A minibinder against a bacterial anti-sigma factor

The starting design is a 69-residue minibinder with four helices, modelled against an anti-sigma factor from bacteria.

The starting binder: SSLERRYFKLSLFSDEELQKYANQLVENYDVESVKKIRKSGSNTPIKEEVIKLWEERRAARGEGGEEEQ

The target: MKQTDEITIKLGKDEALVLFEFLSRINDKDSKEIFEDQAEQKTLWILEGQLEKQLVEPFKPDYKDIIKEARNKIRDEE

Predicted complex (target, then binder):
Amino acid sequence: MKQTDEITIKLGKDEALVLFEFLSRINDKDSKEIFEDQAEQKTLWILEGQLEKQLVEPFKPDYKDIIKEARNKIRDEE
Amino acid sequence: SSLERRYFKLSLFSDEELQKYANQLVENYDVESVKKIRKSGSNTPIKEEVIKLWEERRAARGEGGEEEQ
């Protein structure tokens, strides 16, 4: 029985940035009420780290503006 | 907990990767820019460690001692 199969997901840069910023914020909290199992939480730690390895923007001085723009591009209009 | 997250997240990155990020900060940004990076966005264990390594590299270059000539 194989446990190590991998799934590849493709995200646009803006999607990856928005997701990473959200995960980093949520994972920085000691919030247990949104998880049914700790495995969900650890999976989010893994996802955060994988995104972090692929992004240079969190280490740029204008990252706050970059995230604001990424959110603007993704957000639906009312 | 935040300590469990910190240890796990640090284990996902090699020392070489962390040093590479710190080196890029030294090479590309002055002190004020790095301070903005520190305050930008959500804080993560990786960003904390990279900035710590950057501070250590500045200290090794004699930040406090060499300004006193």
């Amino acid at each position: 029985m194989k446990q190590t199969d991998e799934i590849t997901i493709k995200l646009g840069k803006d999607e990856a940035l928005v997701l990473f910023e959200f995960l980093s914020r949520i994972n920085d909290k000691d919030s247990k009420e949104i998880f049914e199992d700790q495995a969900e939480q650890k999976t989010l730690w893994i996802l955060e780290g994988q995104l972090e390895k692929q992004l240079v923007e969190p280490f740029k001085p204008d990252y706050k503006d970059i995230i604001k723009e990424a959110r603007n591009k993704i957000r639906d209009e009312e | 907990s935040s300590l469990e997250r910190r240890y796990f997240k640090l284990s996902l990155f090699s020392d070489e990767e962390l040093q590479k990020y710190a080196n890029q900060l030294v090479e590309n940004y002055d002190v004020e820019s790095v301070k903005k990076i520190r305050k930008s966005g959500s804080n993560t264990p990786i960003k904390e460690e990279v900035i710590k390594l950057w501070e250590e590299r500045r200290a090794a270059r004699g930040e406090g001692g060499e300004e006193e000539q």

Helix 1 of the binder lies along the target helix that carries Trp45, Glu48, Glu52 and Lys53. Helices 3 and 4 meet a target loop around Phe59 and Pro61, while the binder loop between them reaches the target's Glu21 and Ser24. All structures and effects described here come from computation, and none from experiment. Each variant is made from, and compared with, the best design so far, called the baseline.

1. What happens with Q24Y, at a helix 2 glutamine that has no steady contact with the target? The mutation is computed to be favorable and joins the baseline. The new tyrosine rests on the target's Val56 and Phe59. Nearby, binder Leu25 reaches Phe59, and binder Tyr21 gains hydrogen bonds to the target backbone at Glu52 and Leu55. The ring probably covers exposed hydrophobic surface and draws helix 2 into the interface.

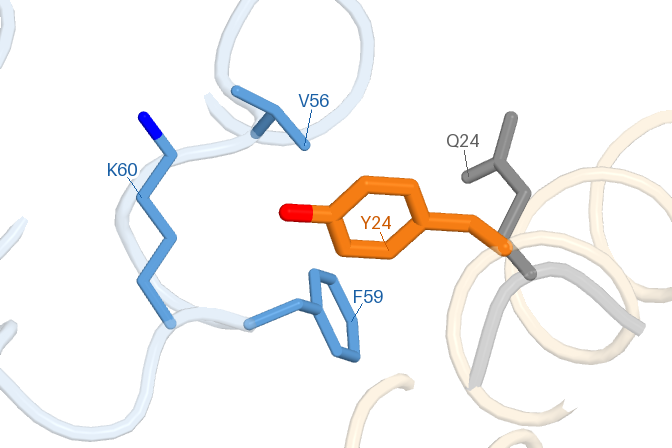
Q24Y is shown with the old side chain in gray, the new one in orange, and target residues Val56, Phe59 and Lys60 in blue. In every panel, a dashed line is a polar contact in that particular model; the text goes by what most predictions agree on, which may be fewer bonds.

2. Binder Glu17, also in helix 2, lies against the target's Lys53 and forms a salt bridge with it. What does E17A do? The modelled interaction gets much weaker, so the glutamate stays. Alanine makes no steady contact, binder Tyr21 loses its bonds to target Glu52 and Leu55, and binder Tyr24 leaves target Phe59. The charge pair may help position the whole helix.

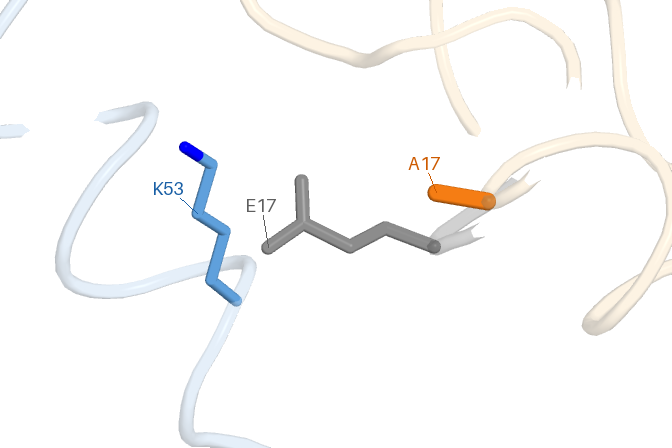
E17A is shown beside the target's Lys53.

3. How does I37M fare in helix 3, where isoleucine touches the target's Phe59, Lys60 and Pro61? It is predicted to be harmful and is set aside. Methionine keeps Phe59 and Lys60 but misses Pro61, and binder Tyr24 and Leu25 come away from Phe59. A stiff, branched side chain likely fits this loop better than a flexible one.

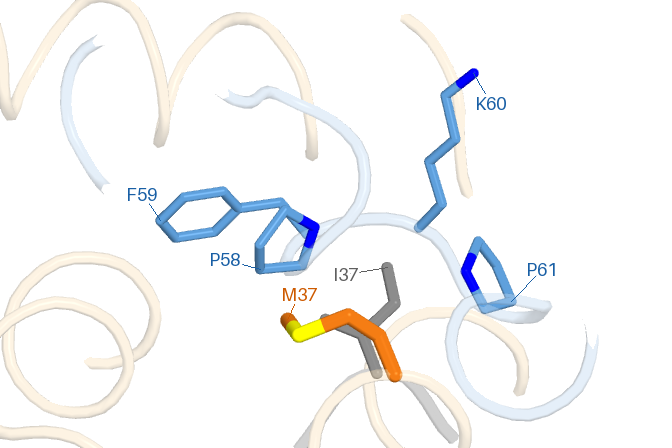
I37M appears with target residues Phe59, Lys60 and Pro61.

4. In helix 2, binder Tyr21 leans on the target's Phe59 and hydrogen-bonds to the backbone of Glu52, Lys53 and Leu55. What follows from Y21H? The change is computed to be unfavorable, and the baseline stands. Histidine still touches Phe59, but the backbone bonds vanish, along with the packing of binder Tyr24 and Leu25. The shorter side chain presumably cannot reach where the tyrosine hydroxyl does.

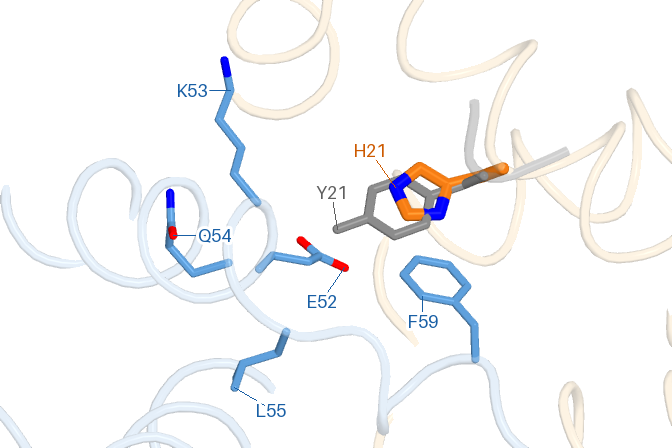
Y21H is drawn with the target's Glu52, Lys53, Leu55 and Phe59.

5. What about F13W, in the loop after helix 1, where phenylalanine sits against the target's Gly49, Glu52 and Lys53? The modelled interaction gets weaker, and phenylalanine is retained. Tryptophan holds Glu52 and Lys53 but not Gly49. Although new contacts appear elsewhere, binder Tyr21 loses its hydrogen bonds to the target backbone, suggesting that the larger ring disturbs its neighbors.

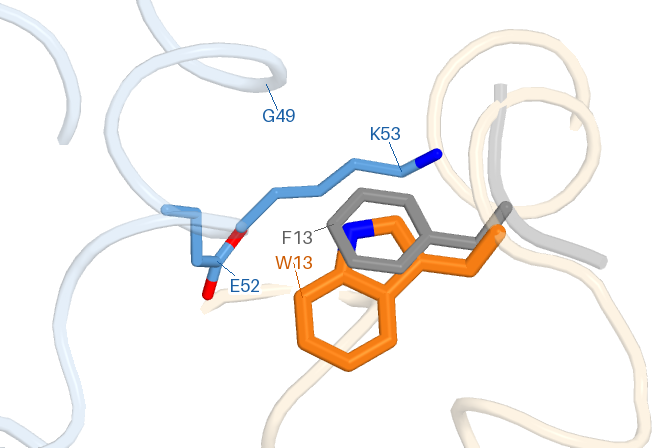
F13W is seen next to target residues Gly49, Glu52 and Lys53.

6. Binder Val50, in helix 4, touches the target's Phe59. How does the complex respond to V50F? The mutation is predicted to be very harmful and is dropped. The binder can no longer be placed on the target with confidence, so there are no new contacts to read. One plausible cause is that a phenyl ring overfills the space beside Phe59.

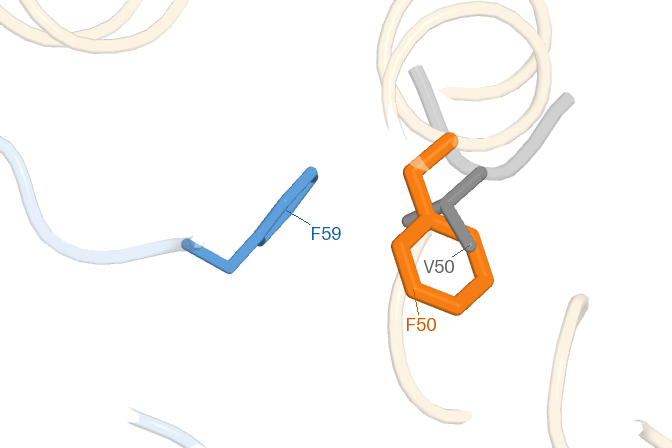
V50F is shown with the target's Phe59.

7. What does F8W bring to helix 1, where phenylalanine lies among the target's Lys42, Trp45 and Ile46? This variant is computed to be unfavorable, leaving the baseline as it is. Tryptophan touches the same residues. Farther off, hydrogen bonds are gained while some packing is lost, including that of binder Leu25 on target Phe59. The added bulk may shift the binder, though the contacts give no clear explanation.

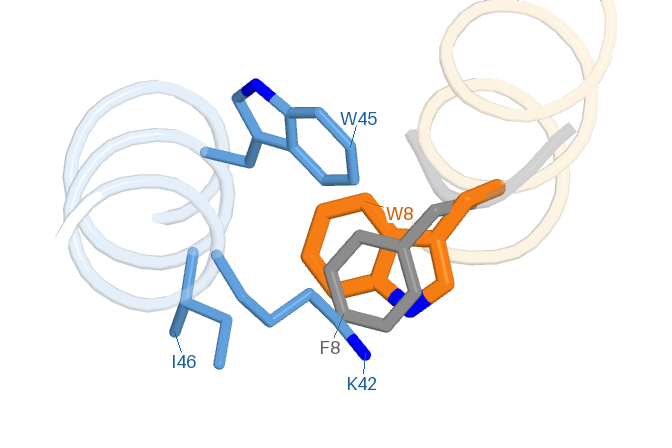
F8W appears among target residues Lys42, Trp45 and Ile46.

8. Back at binder Glu17, the salt-bridge partner of the target's Lys53, what comes of E17R? It is predicted to be harmful and is not kept. Arginine only grazes Lys53, and binder Tyr21 and Tyr24 lose the same contacts as with alanine. The missing salt bridge is the likely common cause. Why arginine costs less than alanine, despite facing another positive charge, is not evident from the contacts.

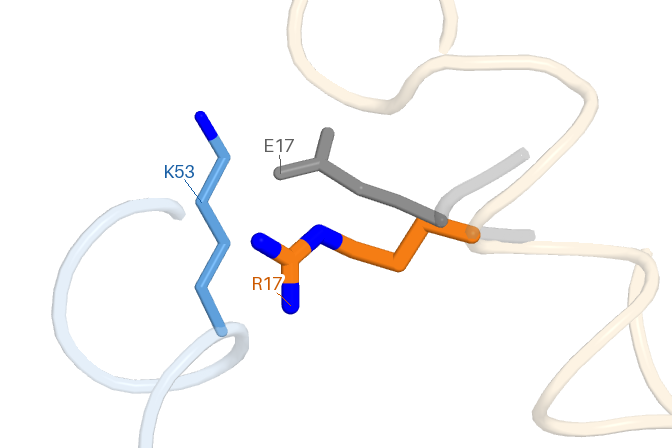
E17R is drawn beside the target's Lys53.

9. Binder Lys47, in helix 4, rests against the target's Phe59. Where does K47V lead? The result is computed to be strongly unfavorable, so lysine remains. No reliable arrangement of the complex emerges. Valine is short, branched and uncharged, so it may lack the reach or the polar tip that this position needs.

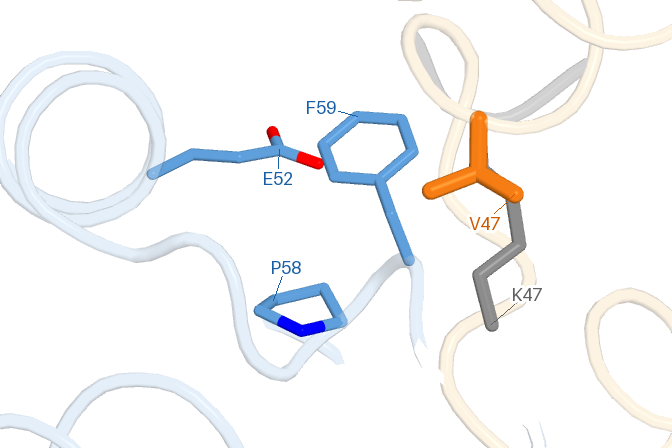
K47V is shown with target residues Glu52, Pro58 and Phe59.

10. What is the effect of G41H, in the loop after helix 3, where glycine only brushes the target's Glu21 and Tyr63? The modelled interaction gets weaker, and glycine stays. Histidine hardly reaches Glu21, while binder Ser42 loses its backbone hydrogen bond with that residue and its packing against target Ser24. Glycine's flexibility may be what lets the loop present the serine.

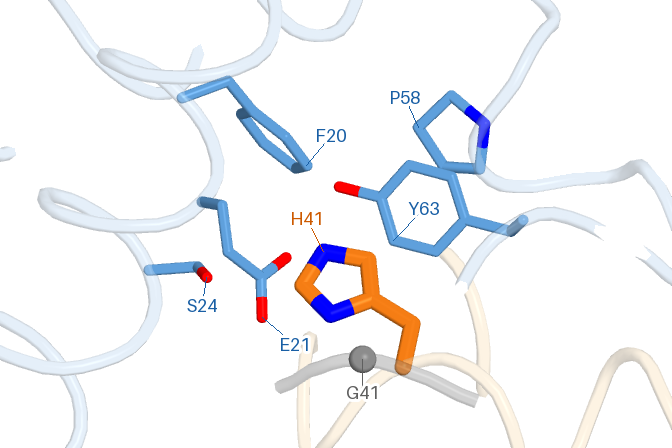
G41H is seen with the target's Glu21, Ser24 and Tyr63.

11. F8Y adds a hydroxyl to the helix 1 ring that touches the target's Lys42, Trp45 and Ile46. Does it matter? The mutation is predicted to be harmful and is left behind. The contacts are unchanged and do not explain the result. Since tryptophan also falls short, the site may prefer a ring with no extra size or polarity.

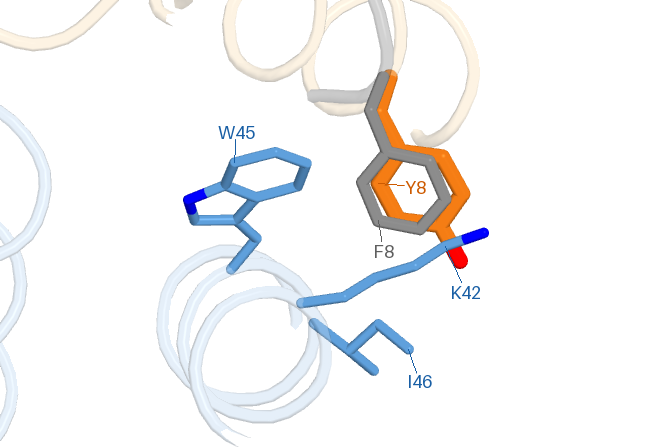
F8Y is drawn with target residues Lys42, Trp45 and Ile46.

12. Binder Arg5, in helix 1, forms salt bridges with the target's Asp28 and Glu48, touches Asn27 and Trp45, and hydrogen-bonds to the Asn27 backbone. How does R5Y turn out? The modelled interaction gets stronger, and this variant becomes the baseline. Tyrosine lies against Asn27, Trp45 and Glu48 and hydrogen-bonds to Glu48. Elsewhere, binder Lys47 gains a bond to the backbone of target Pro58. Exposed salt bridges often contribute little, so a rigid ring that both packs and bonds may more than replace them.

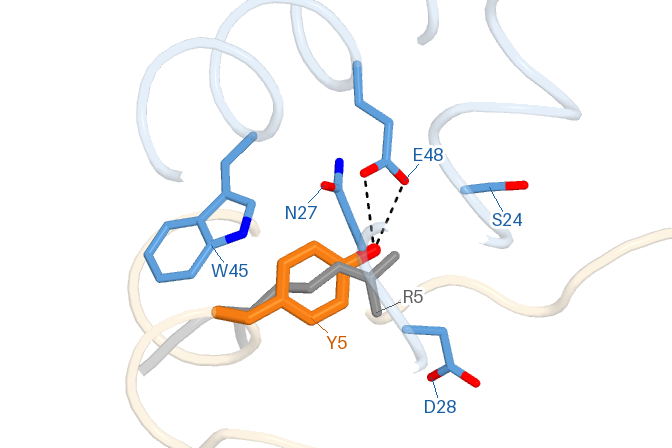
R5Y appears with the target's Asn27, Asp28, Trp45 and Glu48.

13. What happens with T44N, in the loop before helix 4, where threonine touches the target's Phe20 and hydrogen-bonds to Glu52? It is computed to be unfavorable, and threonine is kept. Asparagine preserves the bond to Glu52 but loses Phe20, and contacts gained by neighboring binder residues do not make up the difference. Threonine's methyl group probably supplies useful nonpolar contact.

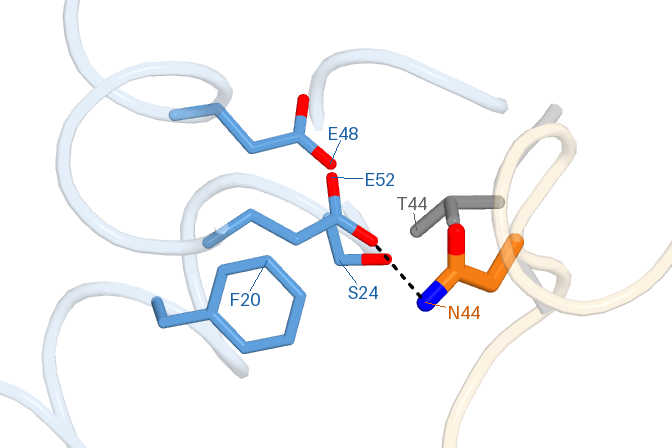
T44N is shown with target residues Phe20, Ser24, Glu48 and Glu52.

14. Binder Lys47 now bonds to the backbone of the target's Pro58 as well as touching Phe59. What does K47W do? The modelled interaction gets far weaker, and the baseline holds. Tryptophan still meets Phe59, but the Pro58 bond is gone, binder Tyr24 leaves Phe59, and binder Ser42 loses its bonds to target Glu21. A bulky ring seems a poor substitute for a slender chain ending in an amine.

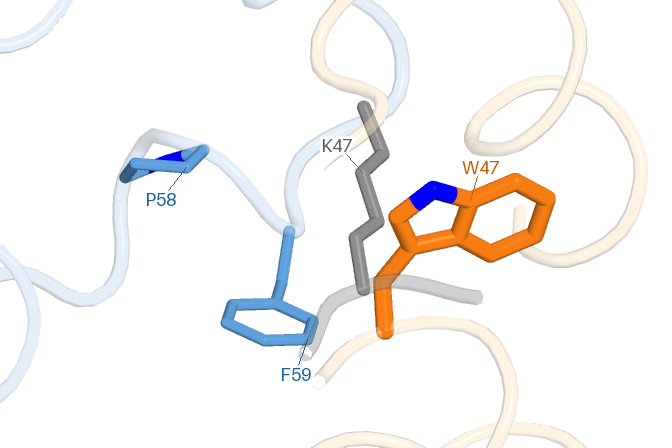
K47W is seen beside the target's Pro58 and Phe59.

15. How does I37Y fare at the helix 3 isoleucine that lies across the target's Phe59, Lys60 and Pro61? It is predicted to be severely harmful and is discarded. The computed placement of the binder is too uncertain to show contacts. Taken with the methionine result, this suggests a site fitted closely to isoleucine's shape.

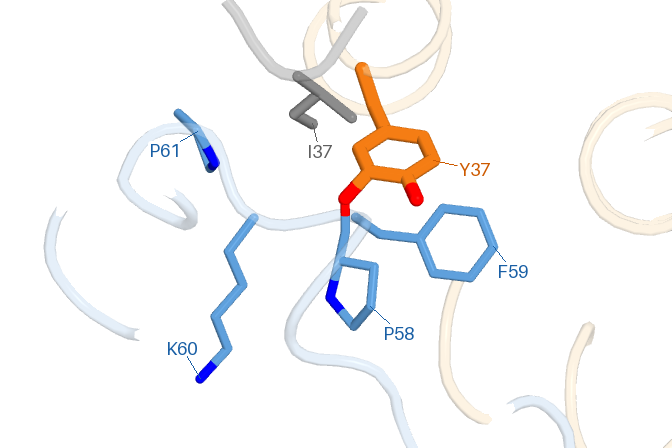
I37Y is drawn with target residues Pro58, Phe59, Lys60 and Pro61.

16. At the end of helix 1, binder Leu12 engages the target only through a backbone hydrogen bond with Lys53. What comes of L12Y? The mutation is predicted to be helpful and is carried into the baseline. Tyrosine keeps that bond and settles against the target's Gly49, Gln50 and Lys53, while binder Glu17 adds packing against Lys53. Glycine leaves a flat patch on a helix, which the ring likely covers better than leucine can.

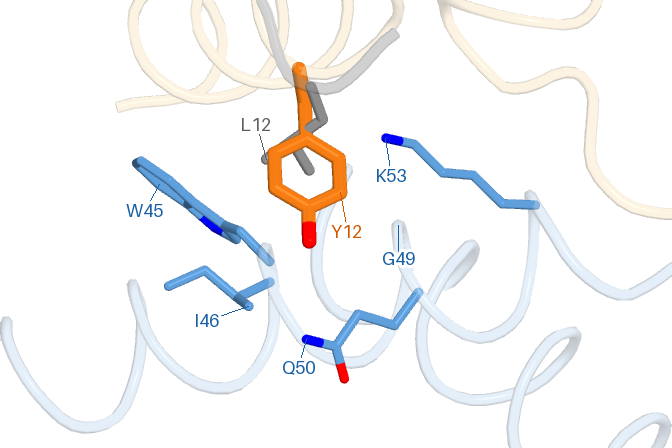
L12Y appears with the target's Gly49, Gln50 and Lys53.

17. And what of K47L, replacing the helix 4 lysine that touches the target's Phe59 and bonds to Pro58? This is computed to be highly unfavorable, so lysine stays. Leucine keeps Phe59 but cannot make the hydrogen bond. Binder Tyr24 and Leu25 lose Phe59, and binder Ser42 gives up its backbone bond with target Glu21 while meeting Pro58 and Tyr63. As with valine and tryptophan, hydrophobic surface apparently cannot replace lysine's length and charged tip.

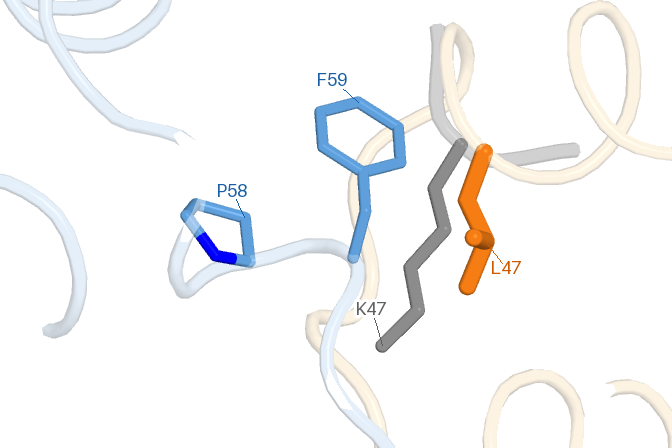
K47L is shown next to target residues Pro58 and Phe59.

18. Binder Tyr5, in helix 1, now touches the target's Asn27, Asp28, Trp45 and Glu48 and hydrogen-bonds to Glu48. What does removing its hydroxyl with Y5F do? The modelled interaction gets weaker, and tyrosine is retained. Phenylalanine still lies against Asn27, Trp45 and Glu48, but the hydrogen bond and the Asp28 contact disappear. The hydroxyl therefore seems to contribute beyond what the ring provides.

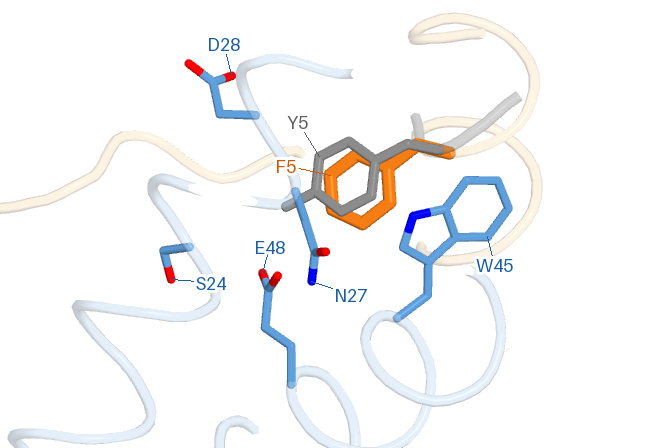
Y5F is drawn with the target's Asn27, Asp28, Trp45 and Glu48.

The best design overall is R5Y+L12Y+Q24Y. Its modelled interaction is far stronger than that of the starting design, and its interface is predicted with confidence.

Its sequence: SSLEYRYFKLSYFSDEELQKYANYLVENYDVESVKKIRKSGSNTPIKEEVIKLWEERRAARGEGGEEEQ

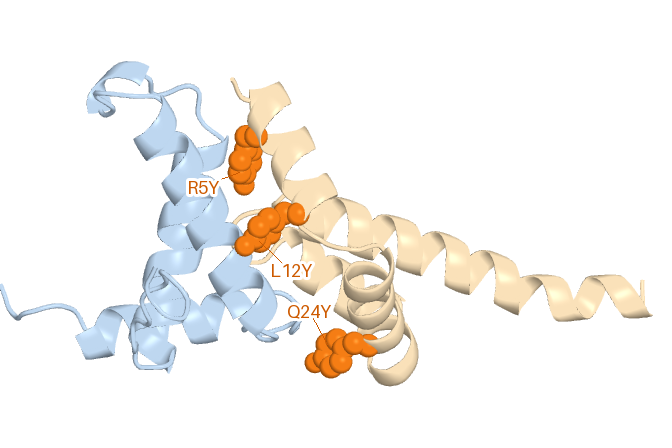
The whole final complex is shown with the target in pale blue, the binder in pale orange, and the side chains that differ from the start as orange spheres.

What, then, does this target want from a binder? Along the target helix running from Lys42 to Lys53, the predictions favor aromatic rings supported by well-placed polar groups. On the binder, that means tyrosine at position 5 to bond with target Glu48, tyrosine at 12 to cover target Gly49, phenylalanine at 8 and 13, and glutamate at 17 to pair with target Lys53.

Around the target's Phe59, they favor a close-fitting cluster of binder side chains: tyrosines at 21 and 24, the first also bonding to the target backbone, compact branched residues at Ile37 and Val50, and lysine at 47. In the binder loop after helix 3, they favor keeping Gly41 and Thr44 around the hydrogen-bonding Ser42.

The predictions weigh most heavily against large rings at binder positions 37 and 50, hydrophobic replacements for Lys47, and trimming Glu17 to alanine. They also disfavor enlarging Phe8 or Phe13, or giving up the tyrosine hydroxyl at 5 or 21. The computed gains come from laying tyrosines on available target surface while leaving the closely fitted positions as they are.